# Designing a minibinder against an Acinetobacter restriction endonuclease

This site asks a binder to cover exposed hydrophobic side chains that lie among positive charges and polar loop backbone. Burying a greasy surface is favorable, but burying a polar group without a partner has a cost. The target is a restriction endonuclease, possibly just one domain of it, from an unclassified Acinetobacter, and the binder is a helical protein of 83 residues. All structures here are computed, and every verdict on binding is a prediction from a modeled interface, not a measurement.

Target sequence: MNTSLIEVKDQFEVKYAVIGTFNTSQHASNLSQINIKFITVDNENIRPSFDLNFHSLNTGKIYQLI

Starting binder: PSEEELYRLYERVISETVDYLSRGKSVKEFVRTPLFRELKRAALEFKREYGGEPPIAPPDDDLYDAGMRLYRLYVIVEERAAQ

Predicted starting complex, target first:
């Protein structure tokens, strides 16, 4: 399981550097976005929802990959 | 199907779809294939079964992770095919 710093934005266009946790994919990186298991923001691990965004339950913010 | 069978299905369809698209093939051609029909069916069934609110905490649920990866792949493919 791999982690890296990634950039996201909230619904107000404010940008954040957050830790992304990725599944270990064996295939091409041009679809690497599907491999994000969750992002971590202020100790909250946030899984993607069916709108492809990350919805914080702690703050109500909605994070989108840039 | 059992959770293990679904997990293997999701992983296989993801792997085959990524392999297909990594070979530089057209997305518009891909959406006409039996593989895409498998992807679409599995993704929509996963959403129907688990649709609504995603888990708040990241459980160690490999099936849910694979299903969400499958669904995200399906949405990306549909979006690219529509362009």

Each design is compared with the parent sequence, the best one so far.

1. Ser22Glu edits a position in the binder's first helix that has no steady contact with the target. The design ranks level with the parent sequence and is set aside. The glutamate reaches target Ala28, but a methyl group probably offers a charged side chain little.

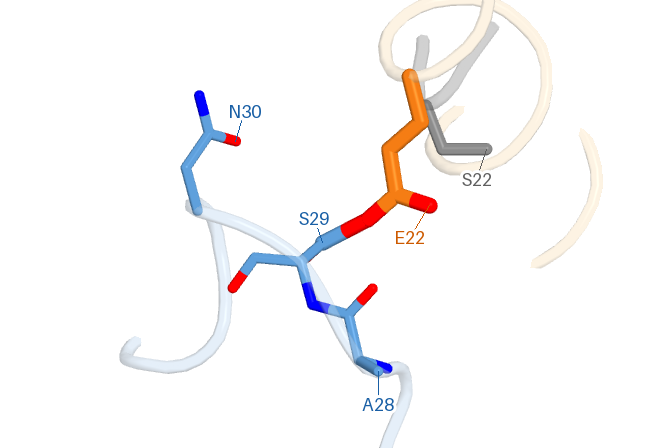
Ser22Glu beside target Ala28, Ser29 and Asn30, with the old side chain gray, the new one orange and target residues blue. Each close-up shows one of several predicted models, with close polar atoms joined by dashes; the text follows the consensus of the predictions, so the two can differ.

2. Tyr50Asn replaces a ring in the binder's third helix that rests against target Phe50. The ranking holds steady, and the edit is not kept. Asparagine still touches Phe50, suggesting that a ring is dispensable here.

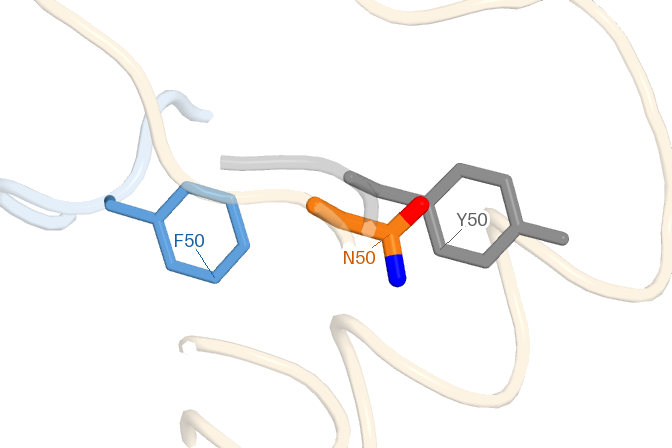
Tyr50Asn with target Phe50.

3. Pro54Ser + Asp61Glu changes binder loop residues that graze target Ser49 and Arg47, respectively. The design ranks about the same, so the parent sequence stays. Serine makes no lasting contact, while the longer glutamate forms a salt bridge with Arg47. Binder Pro58 loses its contact with that arginine, which may offset any gain.

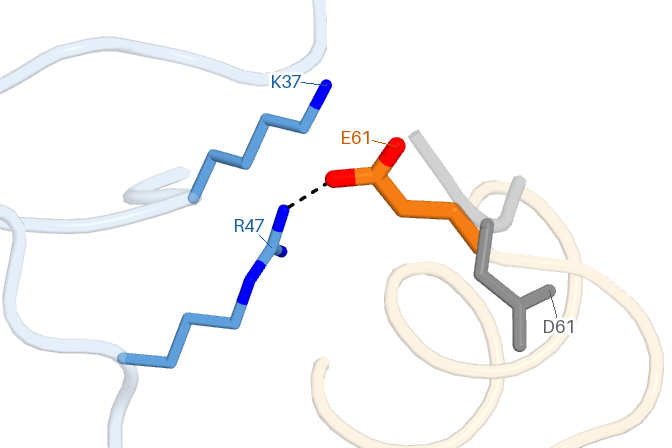
Asp61Glu with target Lys37 and Arg47.

4. Gly51Glu adds a side chain where the binder loop only brushes target Phe50. The rank is essentially unchanged, and glycine stays. Glutamate lies against the ring, but binder Pro58 again leaves target Arg47, so one contact may simply be traded for another.

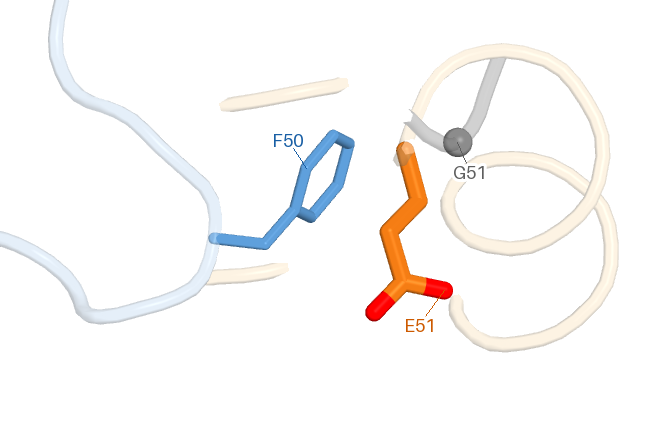
Gly51Glu with target Phe50.

5. Ile56Met alters a binder loop residue that leans on target Leu57. This design ties with the parent sequence and is dropped. Methionine keeps the contact, and binder Arg69 picks up target Asn35. Either hydrophobic side chain seems adequate.

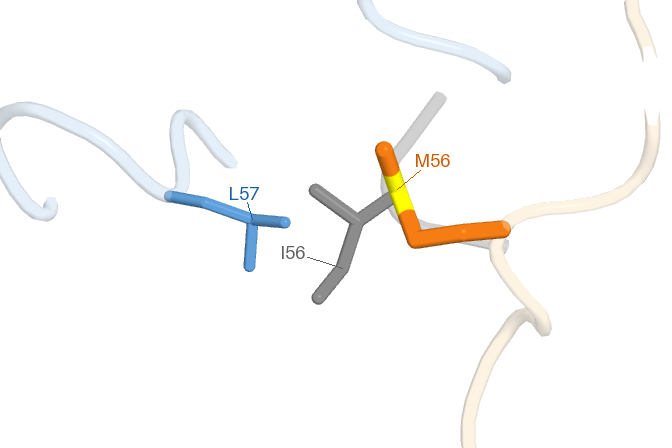
Ile56Met with target Leu57.

6. Asp65Gly removes a side chain in the binder's fourth helix that forms salt bridges with target Lys37 and Arg47. The design ranks lower and is discarded. The model cannot place the binder reliably, so there are no new contacts to read. Glycine gives up both charge and side-chain packing and tends to destabilize helices, and any of these could matter.

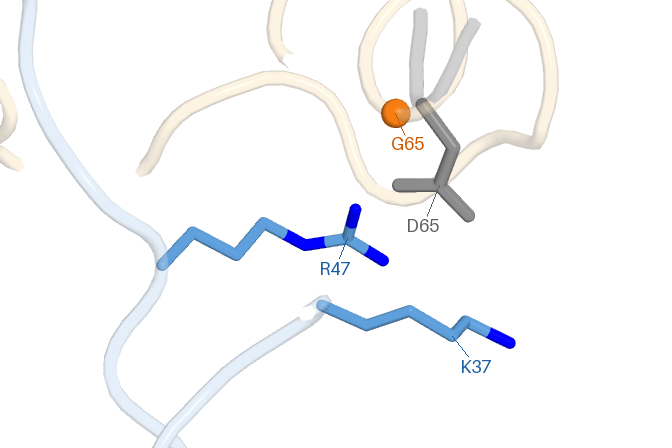
Asp65Gly with target Lys37 and Arg47.

7. Asp19Leu + Met68Val + Arg72Tyr spans the binder's first and fourth helices. Binder Asp19 has no steady contact, and Met68 covers target Pro48, Ser49 and Phe50. Binder Arg72 lies against target Ile34 and Leu52 and hydrogen-bonds to the backbone of Gln33 and Leu52. The combination ranks lower and is dropped, with its position on the target uncertain. A short valine and a rigid tyrosine may fit poorly where flexible chains lay, but no single edit can be blamed.

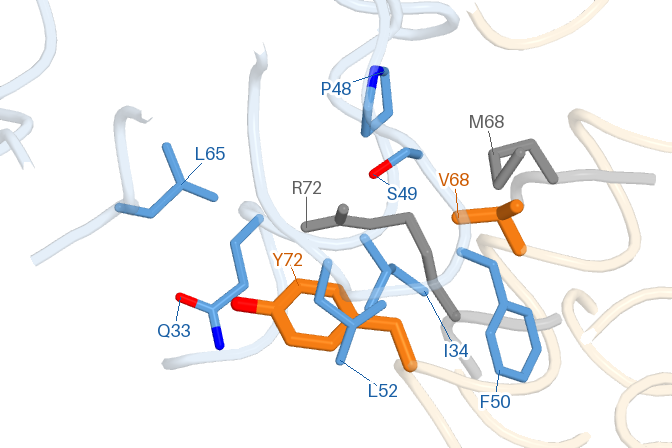
Arg72Tyr and Met68Val with target Gln33, Ile34, Pro48, Ser49, Phe50, Leu52 and Leu65.

8. Pro58Ala + Tyr71Asp + Arg72Glu changes the binder's loop contact with target Arg47 and its fourth-helix contacts with Phe50, Gln33, Ile34 and Leu52. It ranks far lower and is rejected. No trustworthy binding geometry emerges. Neighboring carboxylates facing a hydrophobic patch are a plausible cause, since stripping water from them is costly.

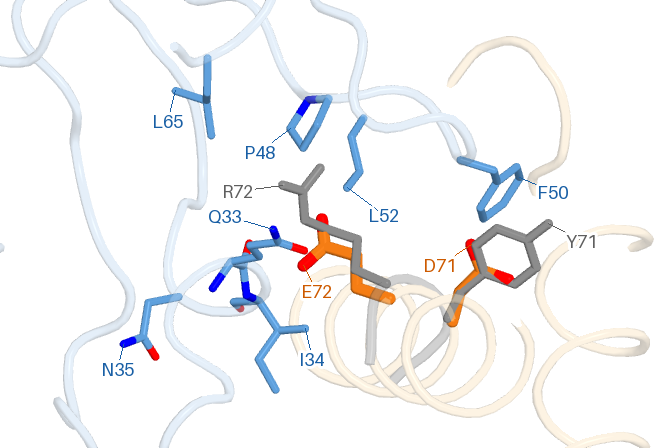
Arg72Glu and Tyr71Asp with target Gln33, Ile34, Asn35, Pro48, Phe50, Leu52 and Leu65.

9. Arg72Met replaces the binder arginine that touches target Ile34 and Leu52 and hydrogen-bonds to nearby backbone. The design ranks higher and becomes the parent sequence. Methionine gives up the hydrogen bonds but nestles among target Ile34, Pro48 and Leu52, while binder Ile76 gains contact with target Gln33. This patch apparently prefers a flexible, uncharged chain to a partly buried charge.

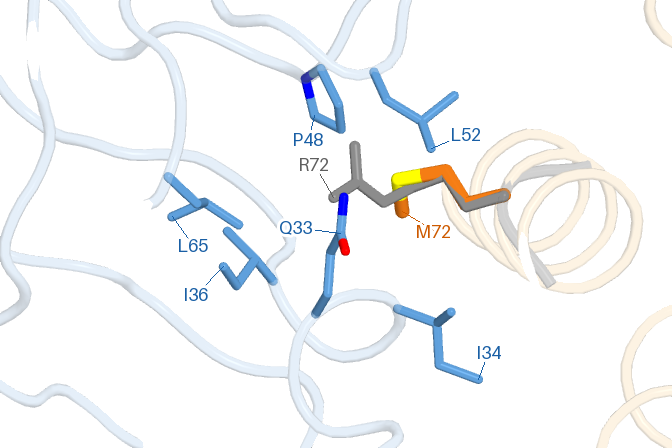
Arg72Met with target Gln33, Ile34, Ile36, Pro48, Leu52 and Leu65.

10. Asp62Glu lengthens an acid in the binder's fourth helix that has no steady target contact. The ranking hardly moves, and aspartate stays. Glutamate finds no partner either, and binder Tyr64 slips off target Arg47 without evident cost.

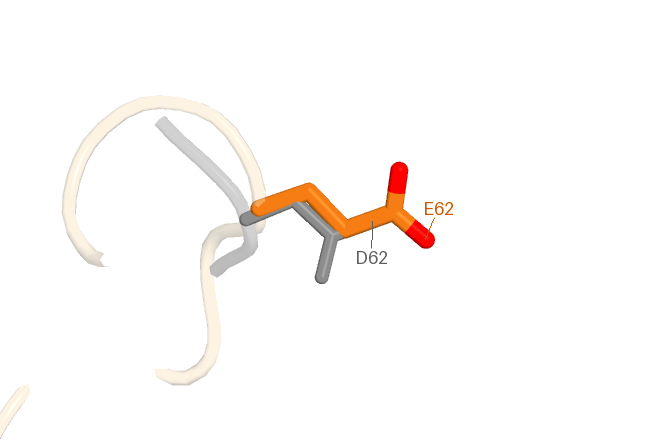
Asp62Glu, with no target residue near enough to draw.

11. Ile14Thr + Ser15Ala + Met72Pro again spans the first and fourth helices. Binder Ile14 grazes target Ile34, Ser15 has no steady contact, and Met72 sits among target Ile34, Pro48 and Leu52. The design ranks far lower and is abandoned, with no dependable model of the complex. Proline is the likeliest suspect, because it disrupts helical hydrogen bonding and removes the methionine's reach, though the other edits may contribute.

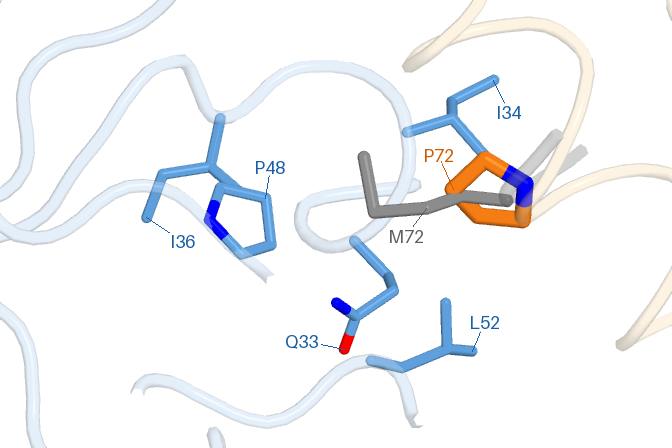
Met72Pro with target Gln33, Ile34, Ile36, Pro48 and Leu52.

12. Tyr71Arg exchanges the fourth-helix binder ring that lies against target Phe50. It ranks lower, so tyrosine stays. Arginine still touches Phe50 and even hydrogen-bonds to its backbone, while binder Tyr64 loses target Arg47. The new bond probably cannot repay replacing an aromatic face with a charge.

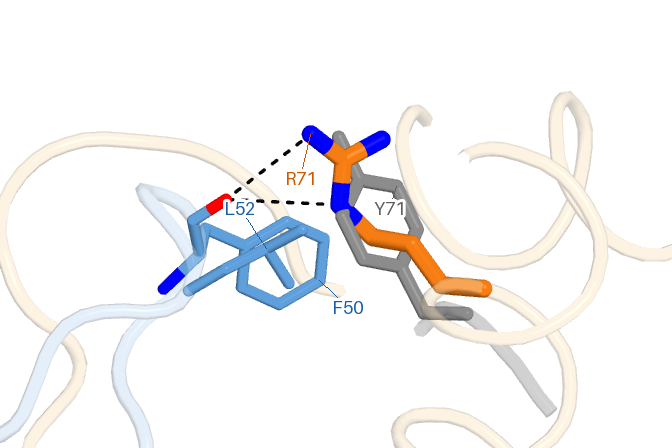
Tyr71Arg with target Phe50 and Leu52.

13. Asp65Arg + Tyr71Gly replaces the binder acid paired with target Arg47 and the ring against target Phe50. This pair ranks far lower and is discarded. Binder Arg65 brings a like charge close to target Lys37, and Gly71 scarcely reaches Phe50. Binder Ile76 gains target Leu52, while Tyr64 loses Arg47. Repulsion and lost packing could both be responsible.

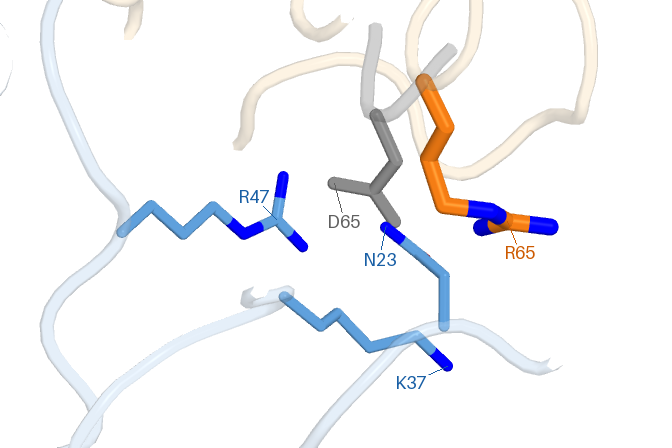
Asp65Arg with target Asn23, Lys37 and Arg47.

14. Val18Leu + Tyr71Trp enlarges binder residues that touch target Leu31, from the first helix, and Phe50, from the fourth. The design ranks higher, and both edits are carried forward. Leucine extends to target His27 and Ile34 as well as Leu31. Tryptophan lies on Phe50 and hydrogen-bonds to its backbone, as arginine did, but with a broad neutral ring. The backbone of binder Pro59 also gains a hydrogen bond to target Arg47. Fuller hydrophobic coverage likely helps, although the edits' shares cannot be separated.

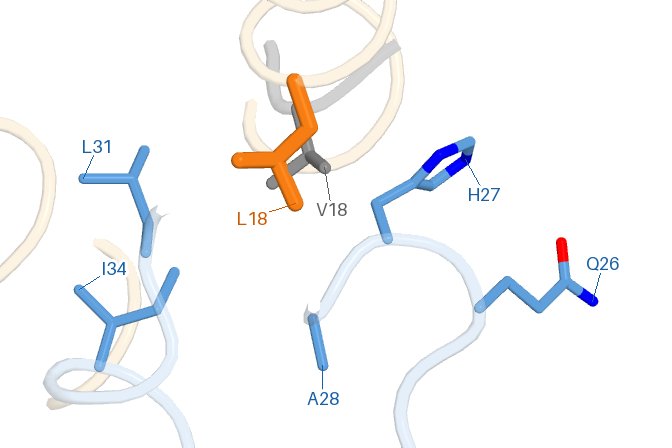
Val18Leu with target Gln26, His27, Ala28, Leu31 and Ile34.

15. Asp65Phe + Arg80Leu removes the binder's salt bridges to target Lys37 and Arg47, along with a fourth-helix arginine that skims target Asn30 and Leu31. It ranks alongside the parent sequence and is not adopted. Phenylalanine rests against Lys37 and Arg47, leucine has no steady contact, and binder Tyr64 loses Arg47. Packing at binder position 65, which glycine cannot supply, may substitute for charge pairing.

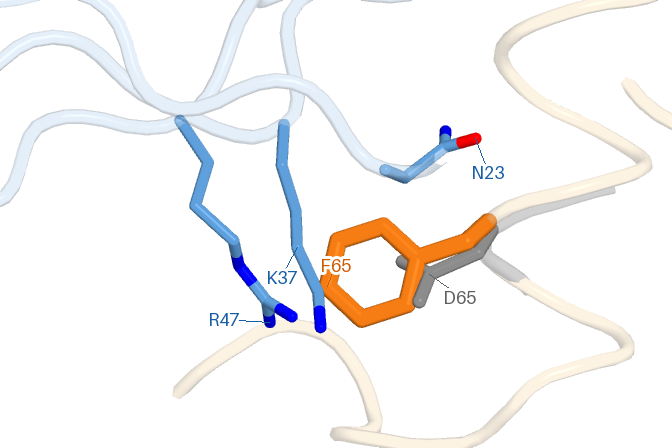
Asp65Phe with target Asn23, Lys37 and Arg47.

16. Ser15Gln + Pro59Leu + Asp65Asn edits the first helix, a loop and the fourth helix. Binder Ser15 has no steady contact, Pro59 hydrogen-bonds through its backbone to target Arg47, and Asp65 pairs with target Lys37 and Arg47. The design ranks higher and becomes the parent sequence. Glutamine just brushes target His27, asparagine stays against Lys37 without a salt bridge, and leucine reaches target Phe38, Asn45 and Arg47. Binder Ala57 now makes a backbone hydrogen bond to Arg47. The leucine's added coverage is a reasonable explanation, but it is not tested alone.

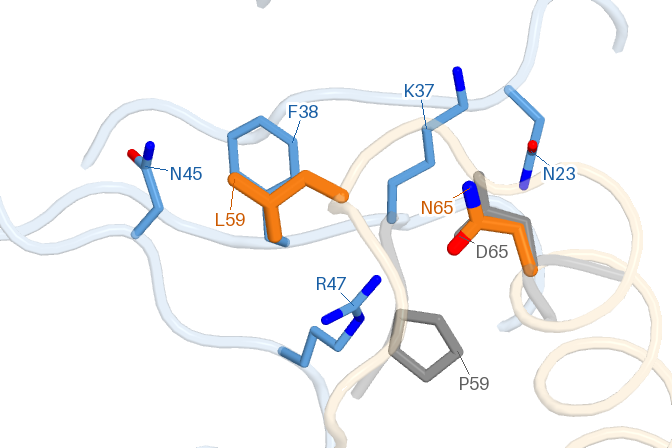
Pro59Leu and Asp65Asn with target Asn23, Lys37, Phe38, Asn45 and Arg47, with the old binder laid onto the new pose.

17. Ser22Glu returns, now that the binder's serine lightly touches target His27. The design ranks on a par with the parent sequence and is left behind. Glutamate hydrogen-bonds to His27, but such a bond at the interface edge may be worth little more than one to water.

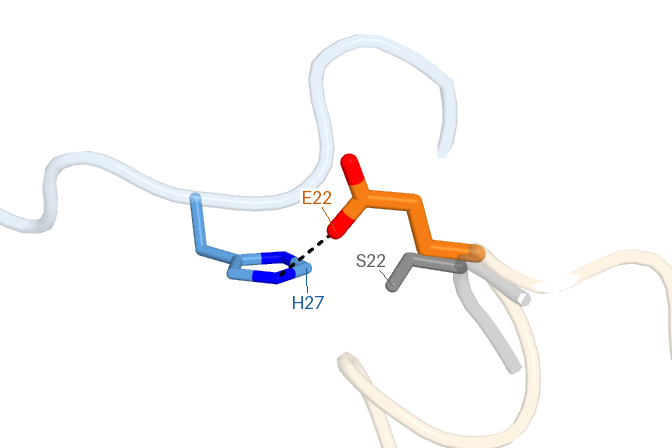
Ser22Glu with target His27.

18. Gly52Ala + Ala57Pro + Glu79Arg changes two loop positions and one in the fourth helix. Binder Gly52 and Glu79 have no steady contacts, while the Ala57 backbone hydrogen-bonds to target Arg47. The design ranks far lower and is rejected, and its placement on the target is unreliable. Proline lacks a backbone NH, and both loop edits restrict backbone shape, so the loop may no longer fit Arg47. The cause remains unresolved.

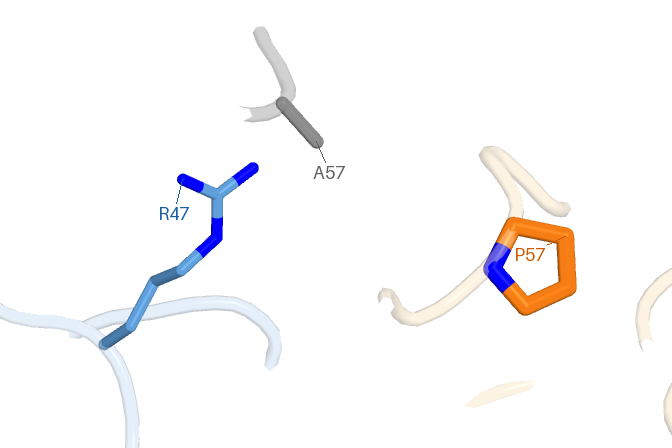
Ala57Pro with target Arg47, with the variant laid onto the earlier design's pose.

The best overall is design 16, which carries Ser15Gln + Val18Leu + Pro59Leu + Asp65Asn + Tyr71Trp + Arg72Met. It ranks far higher than the start, and its interface is predicted with confidence.

Final binder: PSEEELYRLYERVIQETLDYLSRGKSVKEFVRTPLFRELKRAALEFKREYGGEPPIAPLDDDLYNAGMRLWMLYVIVEERAAQ

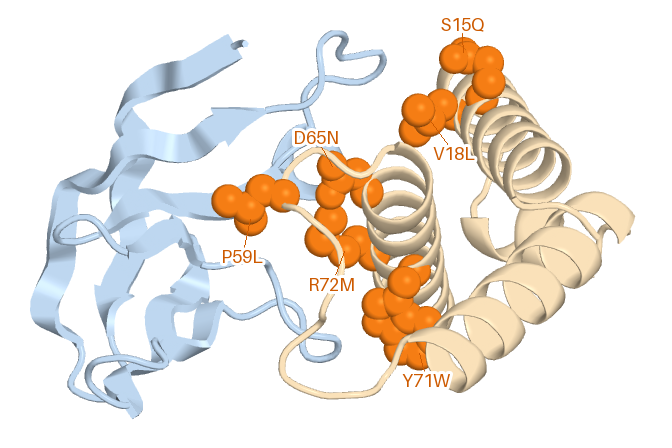
The final complex, with the target pale blue, the binder pale orange and side chains that differ from the start as orange spheres.

For this target, the predictions favor hydrophobic coverage centered on the binder's fourth helix. The clearest preference is for a flexible, nonpolar chain such as methionine at binder position 72, against target Ile34, Pro48 and Leu52. The best design also has a large aromatic at 71 against target Phe50, and retains Met68, Leu73 and Val75 around the same patch. Binder leucines at 18 and 59, each introduced with other edits, extend coverage to target Leu31 and Ile34 on one side and Phe38 on the other.

Near target Lys37 and Arg47, the predictions favor a loop whose backbone can hydrogen-bond to Arg47, at binder positions 57 and 58 in the best design, and an acidic or neutral side chain at 65. They disfavor glycine at 65 and arginine at 71. Combined edits also warn against a positive charge at 65, acids at 71 and 72, and proline at 57 or 72. Extra polar contacts from binder positions 22 and 61 bring no predicted gain.